The target is a DUF4429 domain-containing protein from Nocardioides.

Target sequence: MARTQLVGTNGRIDFTLDGLTFRRTKSEAEARGVERLHDVRWAQIDGATVGSTSTGKPVVLVRVAAAPTDLAGRHDPHAVKLKRSMTDEATEFVALVNDEIATRRRWDEAAEA

Starting binder: GPSIKELFERVRELAERLSREGRVSPSLIEKQRAAMSAFAANAGNEAKQKEVLRSLIAVFENA

Backbone model:
């Protein structure tokens, strides 16, 4: 595993020991109505996918349990847009996130056995 | 000695502390993931599973 962050055009996602951290500039956070620094724990994360904007740019979408569900997509604090050239990086990062969640479920199940 | 559950709780506590303190690196992430894989691979071998968790705890305590 080599990647601990994914740098997009409107934010960054850091892969940490206990979850994901979303980072944005002040101007980006204000424009989208989201926090500049937002931490989400692995237990709160239901999964991740790669989507697309209306103009075809890749978007990493992280599903977070108990998050408000009435936010418009551009105001989603768990979405980060990327350059078109970064589709492979987005796919790899999403696969890493989903594998971590699956591994932690197996780990939790084994701990309870 | 501590149970598997107690060892897991200690691992979780240390990971949260390291993350709060900003003491996270690709190497620590890789070691945690390797330990999770080794733990799952040793289902039914409690002694080995405990050894895996104790080793990870030592890694985190020395980070």
């Amino acid at each position: 595993m080599a990647r601990t962050q994914l740098v997009g055009t409107n934010g960054r996602i850091d892969f940490t020991l206990d979850g994901l951290t979303f980072r944005r500039t002040k101007s980006e956070a204000e424009a989208r109505g989201v926090e500049r620094l937002h931490d989400v724990r692995w237990a709160q994360i239901d999964g991740a996918t790669v989507g697309s904007t209306s103009t075809g740019k890749p978007v990493v979408l992280v599903r977070v349990a108990a998050a408000p569900t009435d936010l418009a997509g551009r105001h989603d604090p768990h979405a980060v847009k990327l350059k078109r050239s970064m589709t492979d990086e987005a796919t790899e990062f999403v696969a890493l996130v989903n594998d971590e969640i699956a591994t932690r479920r197996r780990w939790d199940e084994a701990a309870e056995a | 000695g501590p149970s598997i559950k107690e060892l897991f709780e200690r691992v979780r506590e240390l990971a949260e502390r390291l993350s709060r303190e900003g003491r996270v690196s690709p190497s620590l992430i890789e070691k945690q993931r390797a330990a999770m894989s080794a733990f799952a691979a040793n289902a039914g071998n409690e002694a080995k599973q405990k050894e895996v968790l104790r080793s990870l705890i030592a890694v985190f305590e020395n980070a």

All structures and binding outcomes here are computed predictions, and none is an experimental measurement.

## Variant 1: A15L

Binder A15, in helix 1, only grazes target loop residues L17 and D18. Leucine here is expected to reduce affinity sharply, and the starting design is kept. The variant cannot be placed reliably on the target, but a plausible inference is that the larger side chain has too little room beside the loop.

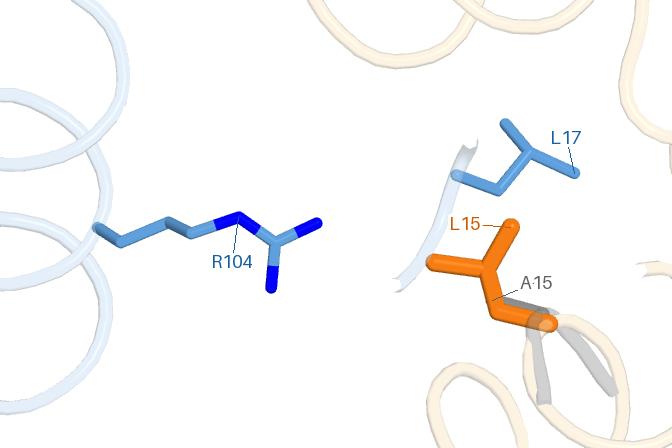
A15L laid onto the earlier design's pose, with the old side chain gray, the new one orange, and target L17 and R104 blue. Throughout, dashed lines are the polar contacts of just the one model drawn; the discussion ignores those that don't recur across predictions.

## Variant 2: L18V

Binder L18, a turn further along helix 1, rests against target L17. The variant comes out behind the start in the prediction and is dropped. Its binding geometry is uncertain. Valine is shorter than leucine and less favorable in a helix, and either property could weaken this contact.

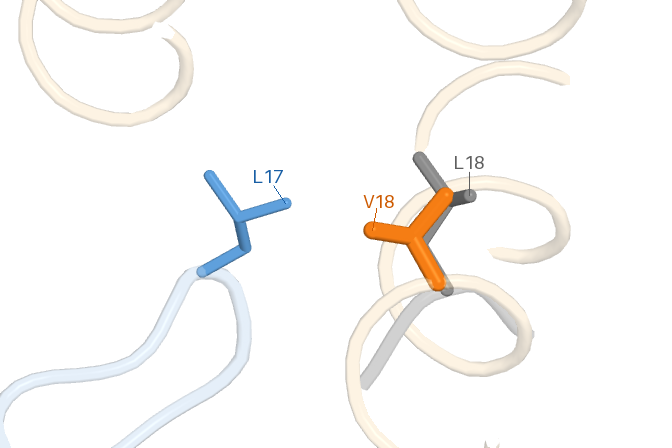
L18V beside target L17.

## Variant 3: F60E

Binder F60 meets the same target L17 from helix 3. The predicted effect of glutamate is negative, so phenylalanine stays. No dependable model of the complex emerges, though putting a charge where an aromatic ring covered a leucine probably sacrifices hydrophobic packing.

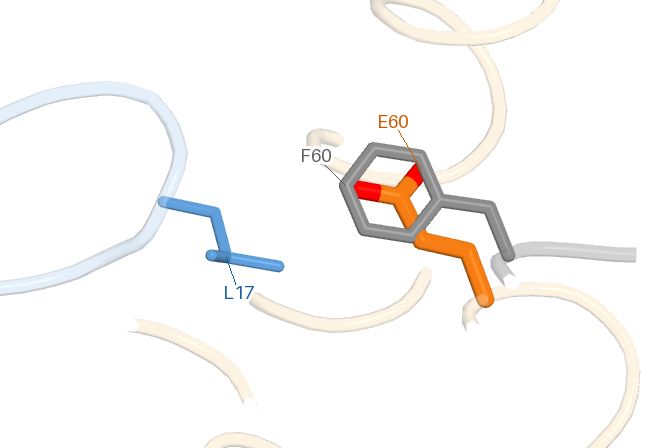
F60E beside target L17.

## Variant 4: F8Y/R33A

Binder F8, in helix 1, lies against W107 and A111 on a target helix. Binder R33, in helix 2, forms salt bridges with target D99 and E100. The pair scores far below the start and is discarded. With no trustworthy placement, the cause is open: alanine cannot make salt bridges, and tyrosine adds a hydroxyl that may be hard to accommodate.

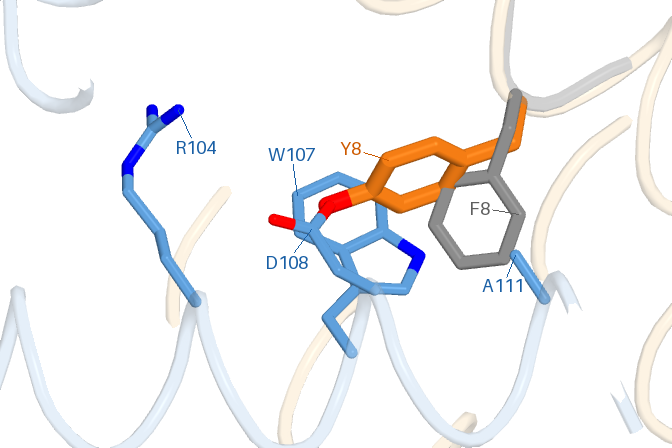
F8Y laid onto the earlier design's pose, with target R104, W107, D108 and A111.

## Variant 5: F8R/M36K

Binder F8 contacts target W107 and A111, while binder M36, in helix 2, contacts target T103 and W107. Together the mutations are expected to enhance affinity, and this becomes the best design so far.

R8 keeps both contacts of the phenylalanine and adds a salt bridge to target D108 and a hydrogen bond to the W107 backbone. Arginine's long aliphatic stem and charged tip plausibly suit a tryptophan with an acidic neighbor. K36 still touches target W107 but sits near the like charge of target R104. Elsewhere, binder R33 gains packing against target D99 and E100 and a hydrogen bond to the target L96 backbone, while binder I29 loses target T16. The contacts make R8 the likelier contributor, but this variant does not separate the two mutations.

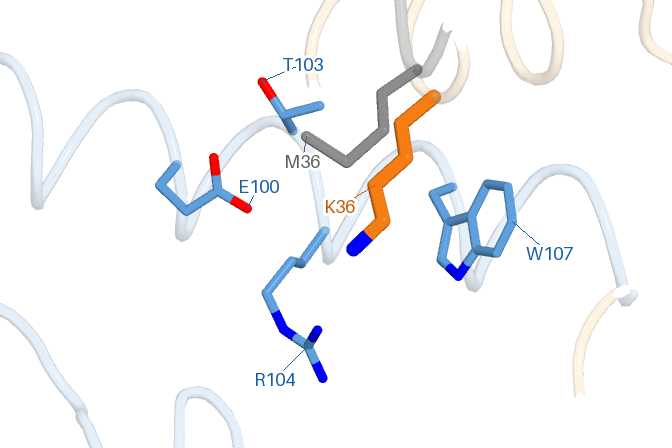
M36K with target E100, T103, R104 and W107.

## Variant 6: A40I

Binder A40, in helix 2, sits against target R106. Isoleucine comes out ahead in the prediction and is carried forward with F8R/M36K. It reaches target W107 as well as R106, probably covering more nonpolar surface along the target helix.

Other contacts shift too. Binder R33 gains a salt bridge to target D99, and binder Q49 a hydrogen bond to the target A110 backbone. The hydrogen bonds from R8 and R33 to the target backbone disappear, as does the contact between binder P26 and target T4.

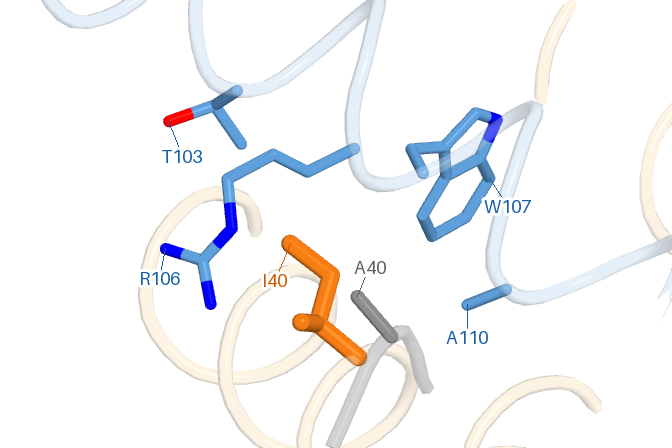
A40I with target T103, R106, W107 and A110.

## Variant 7: F39H

Binder F39, in helix 2, spans target W107, A110 and A111. Histidine scores about level with the best design so far and is not adopted. It retains only the W107 contact. Binder R8 trades its salt bridge to target D108 for a hydrogen bond to the W107 backbone, and binder K36 loses its salt bridge to target E100 and its contact with T103. The contacts do not explain why these losses cost so little.

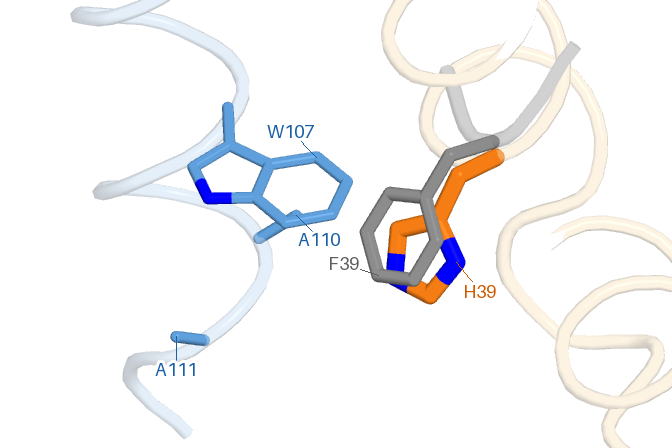
F39H with target W107, A110 and A111.

## Variant 8: E30I

Binder E30, in helix 2, brushes M1 and A2 at the start of the target chain. The predicted effect is neutral, and glutamate is retained. Isoleucine does settle against target M1, but a contact with a possibly mobile chain end may be worth little.

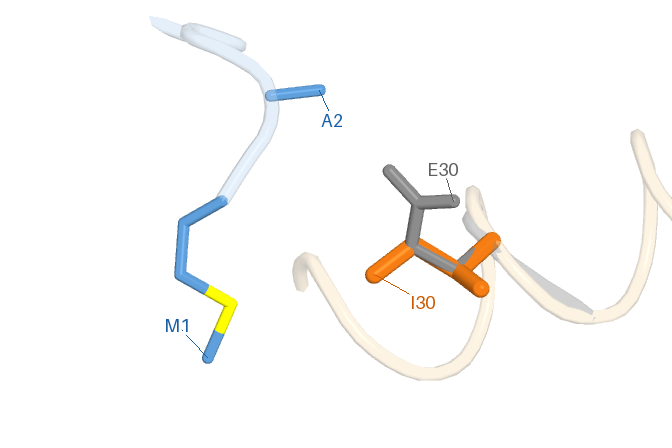
E30I near target M1 and A2.

## Variant 9: I40V

Binder I40 lies against target R106 and W107. Valine scores below the best design so far, so isoleucine remains. V40 touches both target residues, although the hydrogen bond from binder Q49 to target A110 is lost. Since alanine and valine both trail isoleucine, the position seems to reward the fuller packing of the larger side chain.

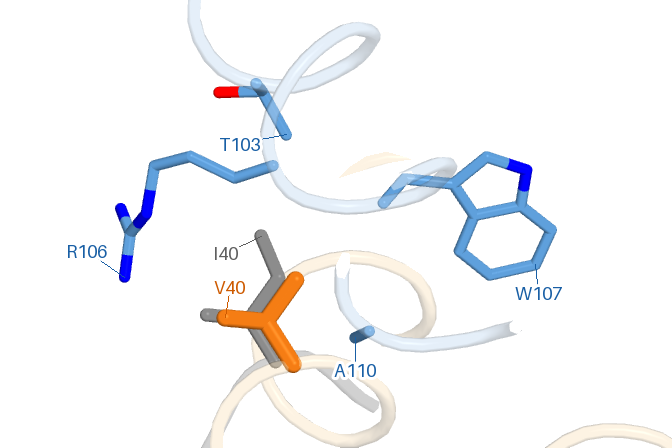
I40V with target T103, R106, W107 and A110.

## Variant 10: R8A

Binder R8 runs along target W107 and A111 and pairs with D108. Alanine is expected to reduce affinity and is not kept. It makes only marginal contact with W107 and no salt bridge, and binder A43 and Q49 both lose target A110. This single mutation supports a contribution from the arginine side chain, without distinguishing its charge from its packing.

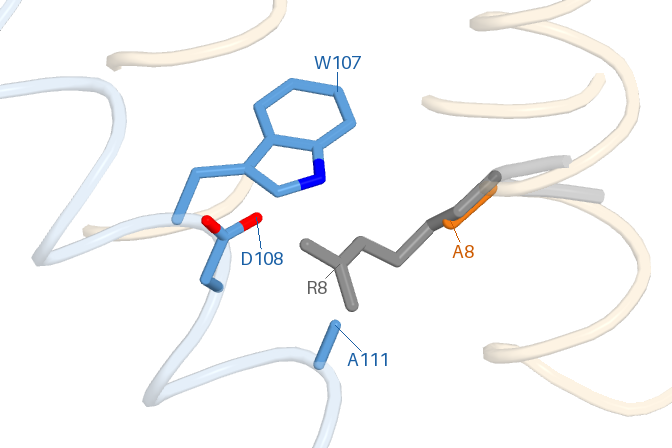
R8A with target W107, D108 and A111.

## Variant 11: L18F/G44L

Binder L18 contacts target L17, and G44, in a binder loop, just skims target A113. The variant comes out far behind in the prediction and is dropped. F18 hardly engages L17, L44 finds no stable target partner, and binder A43 and Q49 lose target A110. The ring may fit poorly where leucine sat, or the loop may need glycine's backbone freedom. Either or both could account for the decline.

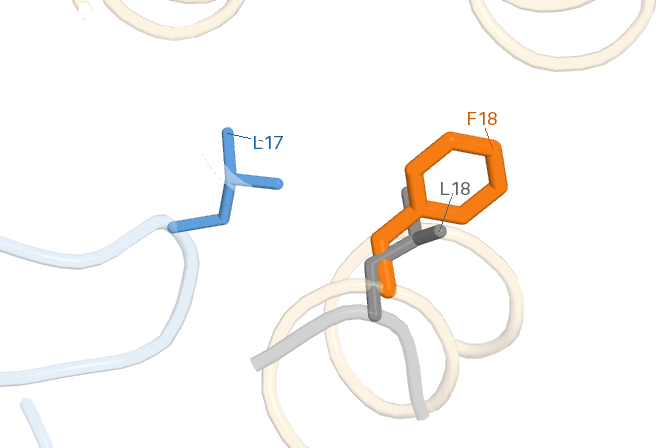
L18F beside target L17.

## Variant 12: A15F/Q32L

In the best design so far, binder A15 nestles against target L17. Binder Q32, in helix 2, touches that leucine too and hydrogen bonds to its backbone. The predicted effect is strongly negative, and neither mutation is kept. The complex is too uncertain to read contacts from. Phenylalanine may crowd the target loop, and a leucine side chain cannot supply glutamine's hydrogen bond, but their shares of the loss are unknown.

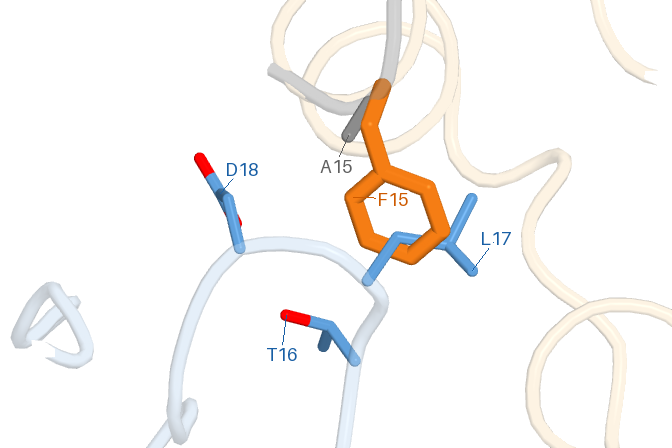
A15F laid onto the earlier design's pose, with target T16, L17 and D18.

## Variant 13: L28V

Binder L28, in helix 2, makes only glancing contact with target L17. Valine scores below the best design so far, and leucine stays. V28 actually makes a clearer contact with L17, so the interface does not explain the result. Poorer helix stability or packing within the binder is a possibility.

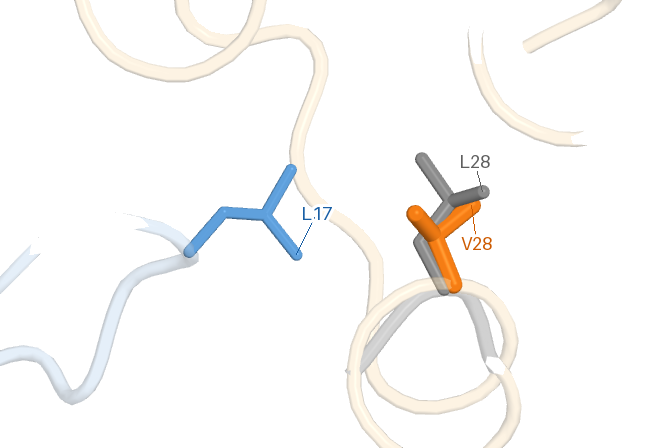
L28V beside target L17.

## Variant 14: A15G/L53W

Binder A15 rests on target L17, and binder L53, in helix 3, on target W107. The combination is expected to reduce affinity greatly and is set aside. No reliable binding arrangement is found. Glycine removes a methyl group and tends to destabilize helices, while tryptophan may overfill the space beside W107. Neither effect is isolated here.

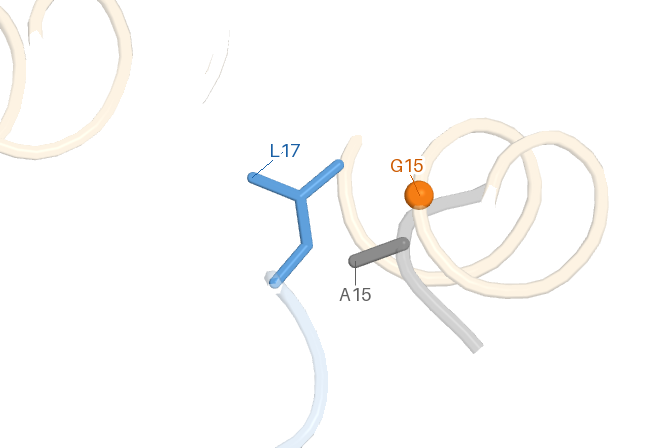
A15G beside target L17.

## Variant 15: K36M

Binder K36 now forms a salt bridge with target E100 and touches T103 and W107. Restoring the starting methionine comes out ahead in the prediction, giving a new best design so far.

M36 lies against target T103, R104 and W107, and binder V24 gains target T16. The variant leads despite losing the K36 salt bridge, the bridge from binder R33 to target D99, and the contacts of binder A43 and Q49 with target A110. A flexible, uncharged side chain probably suits the space between W107 and the positive R104 better than lysine does. This also suggests that F8R drove the gain in variant 5.

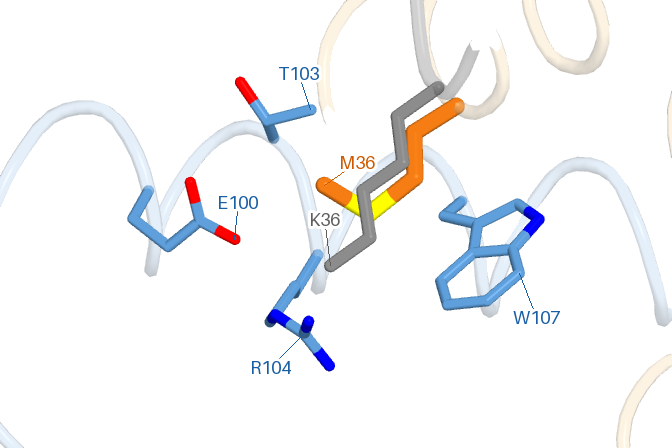
K36M with target E100, T103, R104 and W107.

## Variant 16: I29L

Binder I29, in helix 2, contacts target T4 and the target strand residue F15. Leucine leaves predicted affinity essentially unchanged and is not carried forward. It keeps both contacts and adds target T16 and L17, which suggests that either isomer covers this patch adequately.

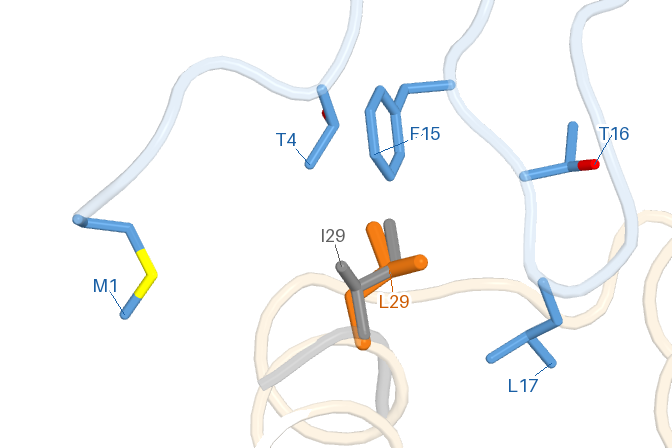
I29L with target M1, T4, F15, T16 and L17.

## The resulting design

The best design overall is variant 15, which differs from the start by F8R/A40I. It scores far above the start, and its interface is predicted with confidence.

Final binder: GPSIKELRERVRELAERLSREGRVSPSLIEKQRAAMSAFIANAGNEAKQKEVLRSLIAVFENA

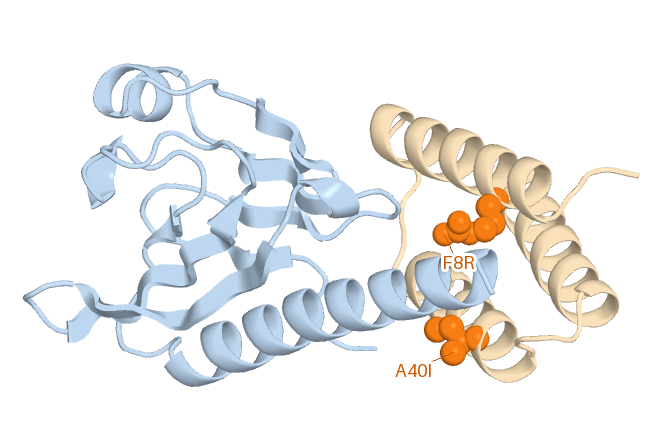
The final complex, with the target pale blue, the binder pale orange, and the side chains changed by F8R/A40I as orange spheres.

## What the predictions favor

The predictions favor a binder that covers two patches on this target. On the target helix around W107, they prefer ample nonpolar contact with complementary charges at the edges. Binder position 8 does best with arginine, which lies along W107 and pairs with target D108. Position 36 prefers methionine to lysine, and position 40 prefers isoleucine to valine or alanine. Binder R33 pairs with target E100 and seems worth keeping, though it is removed only in a double mutant.

At the target loop around L17, the predictions favor a close-fitting hydrophobic pocket that includes binder A15, L18, L28 and F60, with binder S19 and Q32 hydrogen bonding to the L17 backbone. Every variant that alters one of those four nonpolar residues falls behind. The single mutations argue against bulk at 15, valine at 18 or 28, and a negative charge at 60.

Binder positions 29, 30 and 39 each tolerate the one substitution tried, without gain. Extra contacts alone are a poor guide to predicted affinity, which appears to depend more on side chains whose size and charge fit the surroundings of target L17 and W107.